# Binding a bacterial transglycosylase SLT domain

The target is a bacterial transglycosylase SLT domain-containing protein.

Target sequence: MEAQPEAEQEPELLYDVPMSDELQRYIREQAERQDVPFEIALAVIERESSYQPDAVSDTGDFGLMQINICNHRWLYEELGITDVMDPEQNIEAGLYILGQAFQKYDDPDKALMAYNMGDSGMKSAWSKGQHSSKYSRAVIETAQALKRKEH

Starting minibinder: MSEREKRKKKLEKAKEIFEKELEKNLKELENPKDDDEKEVLEFFEKYYKNRIRYFERQLKKLE

Structure prediction before any mutation:
Amino acid sequence: MEAQPEAEQEPELLYDVPMSDELQRYIREQAERQDVPFEIALAVIERESSYQPDAVSDTGDFGLMQINICNHRWLYEELGITDVMDPEQNIEAGLYILGQAFQKYDDPDKALMAYNMGDSGMKSAWSKGQHSSKYSRAVIETAQALKRKEH
Amino acid sequence: MSEREKRKKKLEKAKEIFEKELEKNLKELENPKDDDEKEVLEFFEKYYKNRIRYFERQLKKLE
């Protein structure tokens, strides 16, 4: 009986997106921890901030995943997030929140709607027969487009 | 709008948001519920002040 060689590691999966390879690897690690598909994580970041770590909304959403400033205190207390403006801490916080939505809801549109508009907003839309949103469809389409690219 | 003007507007908005948060934070510090809340509020007071100073410096570079 021949000894089989150890299976070779697959090449590292990274996409051609406007961020450093280092930050992209961190996103992949955090997405894996939170059971969020990597391509969904990248698509959310694109949709929320266009990969701009200094993005700011009129209502106080900050950074790559558009974390609202009102969440900073509980993120500090729960996860030790000291600075939502820091790209890696923003990603950790955002993927934690997104991961909770995906864990709570089996339907990707429902989870993404909950992330974007909150549980109450999602439930209101869902009760009116809105089982997807412009946001959730755009994120899913972007994630699918990423998967179709070989790089 | 030029890229310089877009950056200036973004920095001004960020500063304004942090100033409002600092104001709320300072108000809460007048009568914190317990020592744990006071410690968190003191952390965020320093954090908001540091961020406002950062935005002020960045805005000055664009003058």

Every structure and binding outcome here comes from computation rather than experiment.

## Contacts on both binder helices

Trial 1 applies F18V/F44Y to the starting design, the initial reference. In their presence, predicted binding appears greatly diminished. In the reference, binder F18 on helix 1 packs against target F62, I69 and M85, and binder F44 on helix 2 lies against target H72, R73 and Y76. The variant has no reliable pose, so either the smaller valine or the added hydroxyl could be responsible.

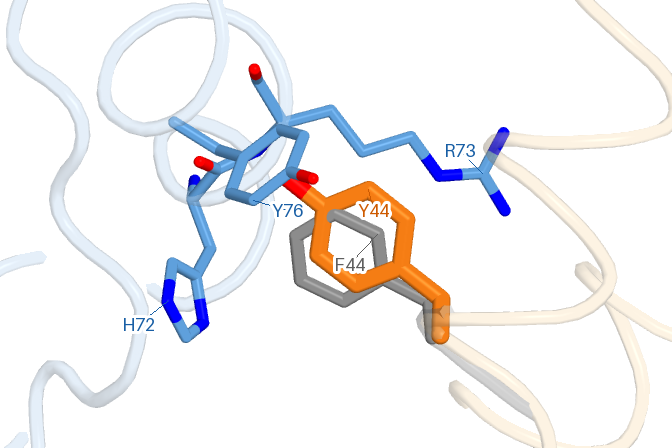
F44Y, laid onto the earlier design's pose beside target H72, R73 and Y76, with the old side chain gray, the new one orange and the target blue. Dashes in these pictures mark polar contacts in a single prediction; the discussion ignores those that don't recur across predictions.

In trial 2, with K13F/A14N/E21A, modelled binding suffers badly. Binder F13 extends lysine's contact with target D58 to V56 and S57, but gives up a positive charge beside that acid. Binder N14 presses a polar amide against target V56, and binder A21 nearly loses target I69. The salt bridge from binder R51 to target D83 also disappears.

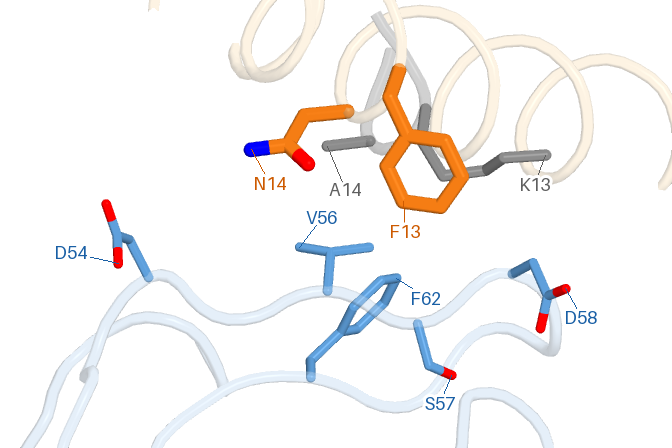
K13F and A14N with target D54, V56, S57, D58 and F62.

After K13R/F44M in trial 3, the binder is predicted to hold the target more tightly than the reference does. Binder R13 still packs on target D58 and adds a hydrogen bond to its backbone. Flexible M44 keeps the ring's contacts with target H72, R73 and Y76, although binder Y47 lets go of target D83. Either mutation may supply the gain, and both enter the reference.

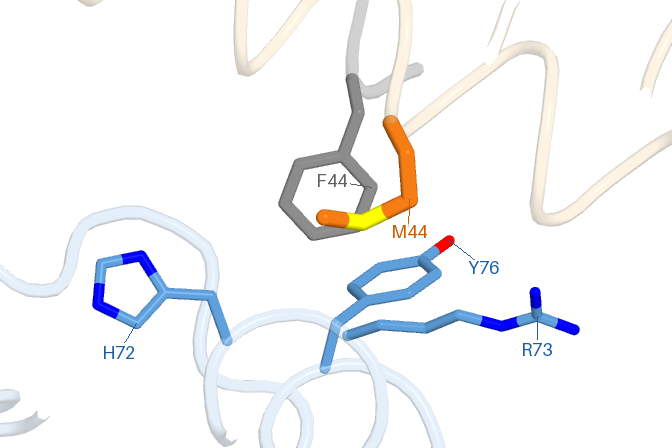
F44M against target H72, R73 and Y76.

Trial 4 introduces A14L/F43N, and computed binding appears sharply reduced. No dependable pose remains. Binder A14 had packed on target F62, and binder F43 on target Y76 and T82. Leucine may be too large for the first site, or asparagine too polar for the second.

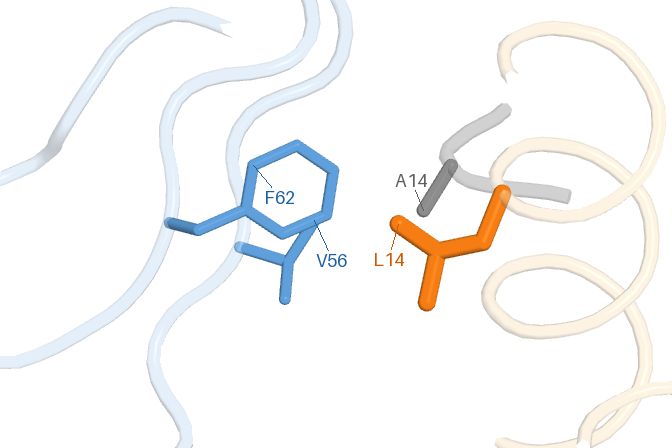
A14L near target V56 and F62.

For M44Y/Y54V in trial 5, predicted binding suffers heavily. Again the model cannot place the binder with confidence. Binder Y54 only grazed target D54, whereas binder M44 sat against target H72, R73 and Y76. Tyrosine at 44 is shared with trial 1, which makes it suspect, though it is not tested alone.

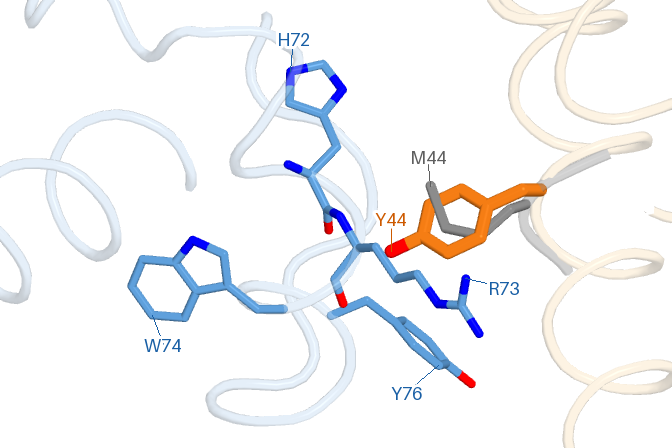
M44Y beside target H72, R73, W74 and Y76.

After V40Y/R51Y in trial 6, the binder is expected to hold on far more loosely. Binder Y40 keeps valine's contacts with target R73 and Y76 but loses E77. Binder Y51 trades a salt bridge with target D83 for hydrogen bonds to D83 and the backbone of V84 and M85. Binder F18 and M44 both leave target H72, suggesting that the new rings disturb the surrounding fit.

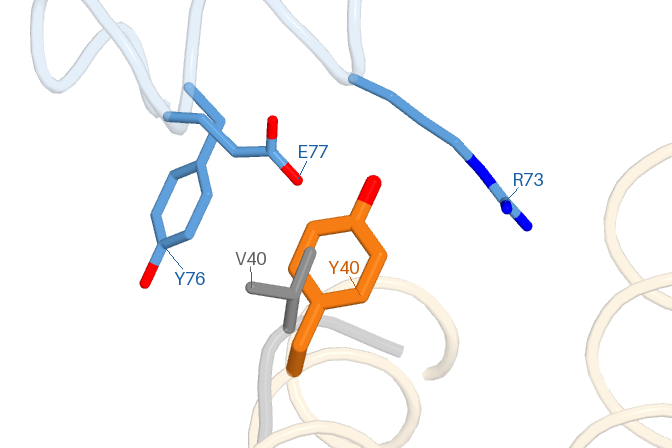
V40Y with target R73, Y76 and E77.

## Around the target's R73 and Y76

In the presence of D36N, trial 7's only mutation, predicted binding appears unaffected. Neither the acid nor the amide makes a lasting target contact from this spot on helix 2, which fits the indifference to charge. The reference keeps D36.

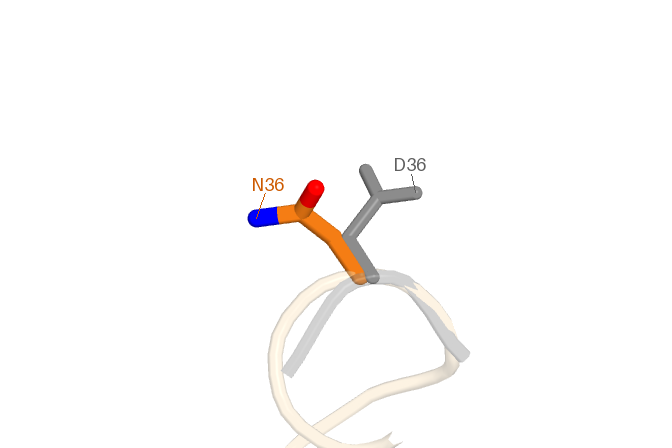
D36N, with no target residue close enough to draw.

With F43A in trial 8, modelled binding improves. Alanine still touches target Y76 but gives up T82, and binder M44 loses target H72. Further along helix 2, binder R51 now packs on target D83, and binder Y54 and F55 on target M85. Removing the ring may let that part of the helix settle against the target. A43 joins the reference.

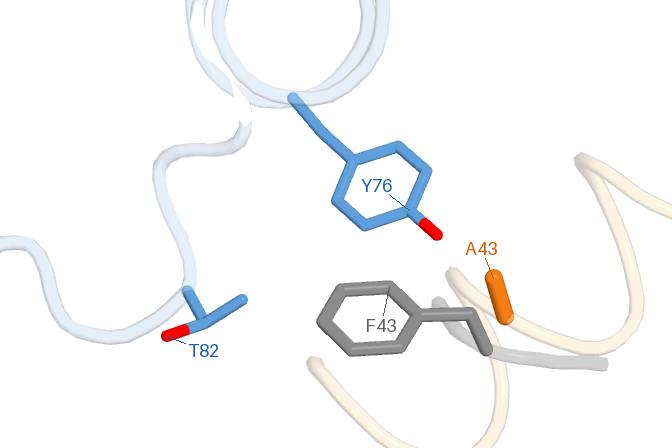
F43A beside target Y76 and T82.

After E21A/D35S/E37D in trial 9, the predicted hold is about as tight as the reference's. Binder A21 still packs on target I69, position 35 makes no steady contact either way, and the shorter D37 preserves the salt bridge to target R73. Binder E28 loses its own bridge to R73 with no evident net cost. None of these mutations is kept.

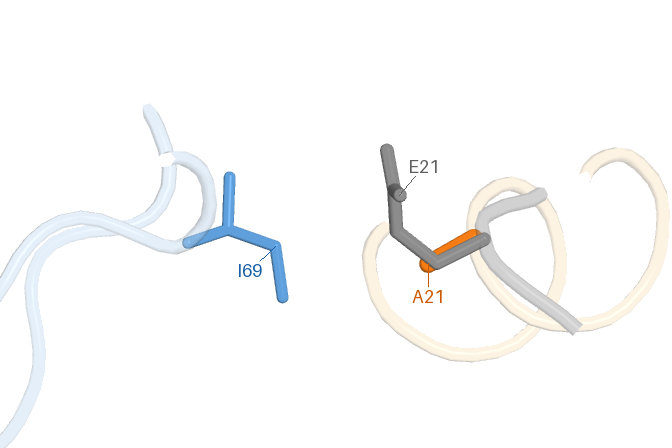
E21A next to target I69.

Trial 10 combines V40L/A43H/M44F, and computed binding appears much diminished. Binder L40 moves from target R73 to Y76 while keeping E77, H43 adds target T82, and F44 adds target H72. However, binder Y47 loses its hydrogen bond to H72 and its packing on T82. Added bulk at these neighboring positions plausibly crowds the site, so new contacts need not mean a better fit.

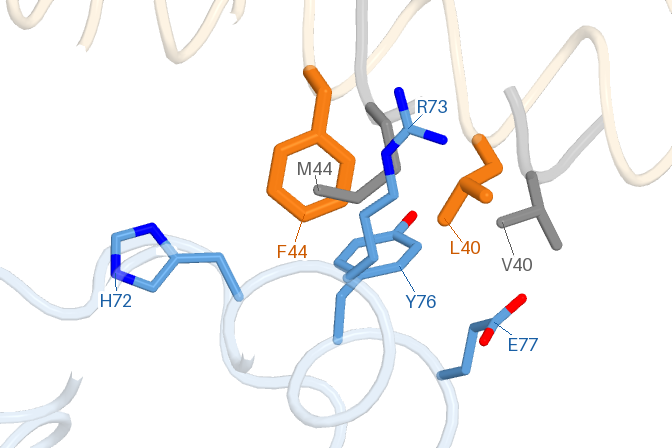
M44F and V40L with target H72, R73, Y76 and E77.

For K10Q/F18W/M44L in trial 11, predicted binding suffers. Each replacement keeps its predecessor's target partners: V56 for binder Q10; F62, I69 and H72 for W18; and R73 and Y76 for L44. The contacts therefore leave the decline unexplained.

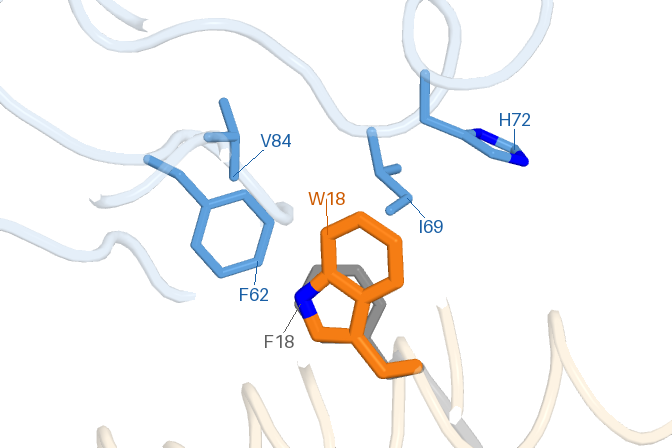
F18W among target F62, I69, H72 and V84.

## The rim of the interface

After E37K/Y54T in trial 12, the binder is modelled to hold about as tightly as the reference. Binder K37 replaces a salt bridge to target R73 with a like charge, and binder T54 loses tyrosine's packing on target M85. New contacts, including binder V40 on target Y76, may compensate, or the lost ones may matter little. The reference is unchanged.

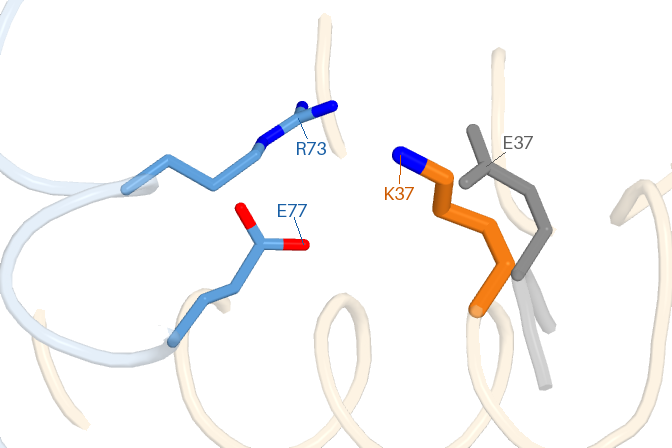
E37K near target R73 and E77.

In the presence of K20E/D34P in trial 13, predicted binding appears essentially the same. Neither position 20 on helix 1 nor position 34 in the binder's loop touches the target steadily, before or after. A salt bridge forms between binder D36 and target R73 without apparent benefit, and the pair is not carried forward.

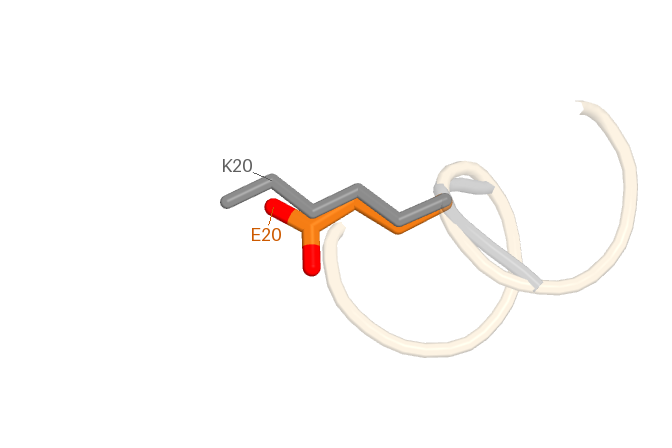
K20E, with no target residue near enough to show.

With R7Y alone in trial 14, computed binding suffers. Binder R7 packs on target D54, forms a salt bridge with it and hydrogen bonds to its backbone. Tyrosine offers only a hydrogen bond to D54, so arginine's charge and flexible reach probably suit this acidic loop better.

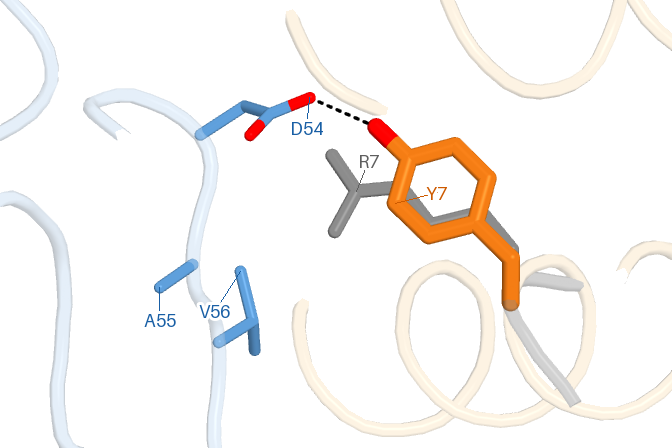
R7Y beside target D54, A55 and V56.

## Around the target's F62, I69 and M85

After I17F/V40Q/M44T in trial 15, the predicted hold is far looser than the reference's. The complex has no trustworthy pose. Binder I17 had packed on target I69, V40 on target R73 and E77, and M44 on target R73 and Y76. A bulky ring and two polar replacements could each upset this packing.

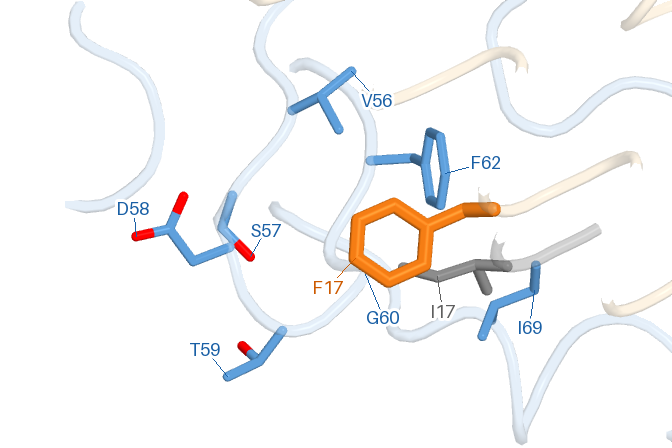
I17F with target V56, S57, D58, T59, G60, F62 and I69.

Trial 16 pairs D36N/F55Y, and modelled binding appears enhanced. Binder N36 makes no steady contact, and binder Y55 only brushes target V56, F62 and M85, where phenylalanine had packed. Elsewhere, binder A14 gains target V56, I17 gains target F62 and V40 gains target Y76, while some other contacts lapse. D36N was neutral on an earlier reference, which points tentatively to F55Y, though its own contacts do not explain a gain. Both enter the reference.

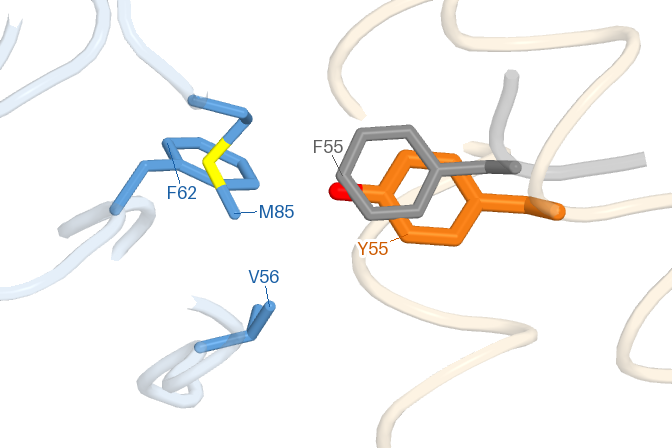
F55Y near target V56, F62 and M85.

With F18L/R51H/Y55F in trial 17, predicted binding improves. Binder L18 keeps target F62 but releases I69 and H72. Binder H51 exchanges arginine's packing on target M85 for packing on D83 and a hydrogen bond to the V84 backbone. The restored F55 packs on target V56, F62 and M85 again, and binder R7 regains a backbone hydrogen bond to target D54 that lapsed in trial 16. Smaller side chains at 18 and 51 may ease the fit, but no mutation is isolated. All three are kept.

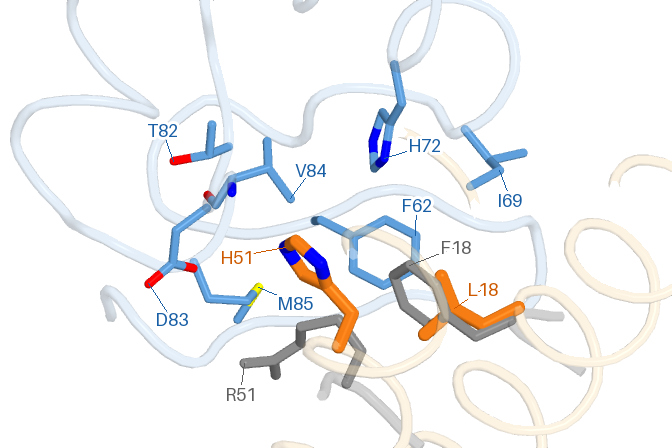
F18L and R51H with target F62, I69, H72, T82, D83, V84 and M85.

After I17Q/Y47S in trial 18, the binder is expected to hold on much more loosely. Binder Q17 keeps target I69 but loses T59. Binder S47 barely reaches target T82 and D83, forfeiting tyrosine's packing on H72 and T82 and its hydrogen bond to H72. The binder shifts, and its R7 leaves target D54 for D58, suggesting that one or both original residues help fix the pose.

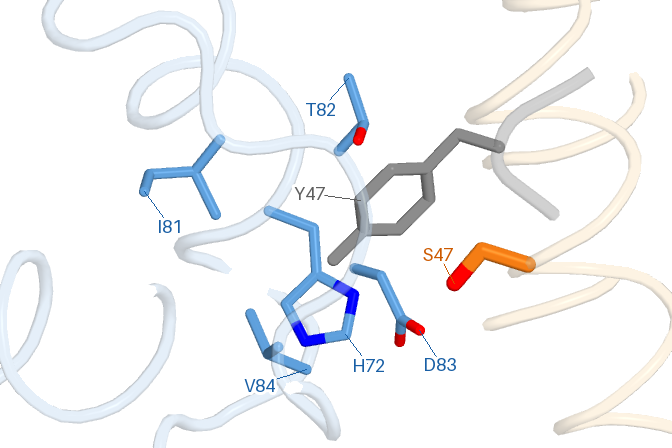
Y47S beside target H72, I81, T82, D83 and V84.

## The interface as a whole

The best design is the reference from trial 17, carrying K13R/F18L/D36N/F43A/F44M/R51H. It is predicted to bind far better than the start, with a confidently modelled interface.

Final sequence: MSEREKRKKKLERAKEILEKELEKNLKELENPKDDNEKEVLEAMEKYYKNHIRYFERQLKKLE

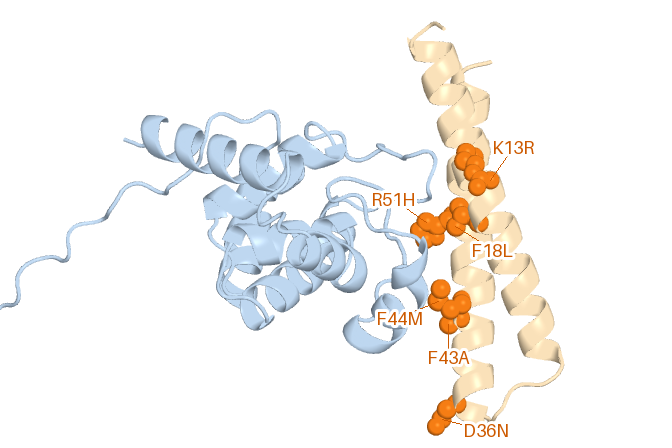
The final complex, with the target pale blue, the binder pale orange and side chains that differ from the start as orange spheres.

Along helix 1, the predictions favor arginine at binder positions 7 and 13, facing the target's acidic D54 and D58. They also favor small to medium nonpolar residues at 14, 17 and 18, here alanine, isoleucine and leucine, over target F62 and I69.

Along helix 2, they favor compact V40 and A43 and flexible M44 against target R73, Y76 and E77. Binder Y47 supplies a ring and a hydrogen bond at target H72, H51 supplies a hydrogen bond to the target's V84 backbone, and F55 covers target V56, F62 and M85. Binder positions 20, 21, 34 to 37 and 54 appear tolerant of at least some changes.

The predictions argue against added bulk at binder positions 14, 40 and 43, tyrosine at 7 or 44, and a short side chain at 47. Only the preferences at 7 and 43 are backed by single mutations, so the others remain inferences from combinations.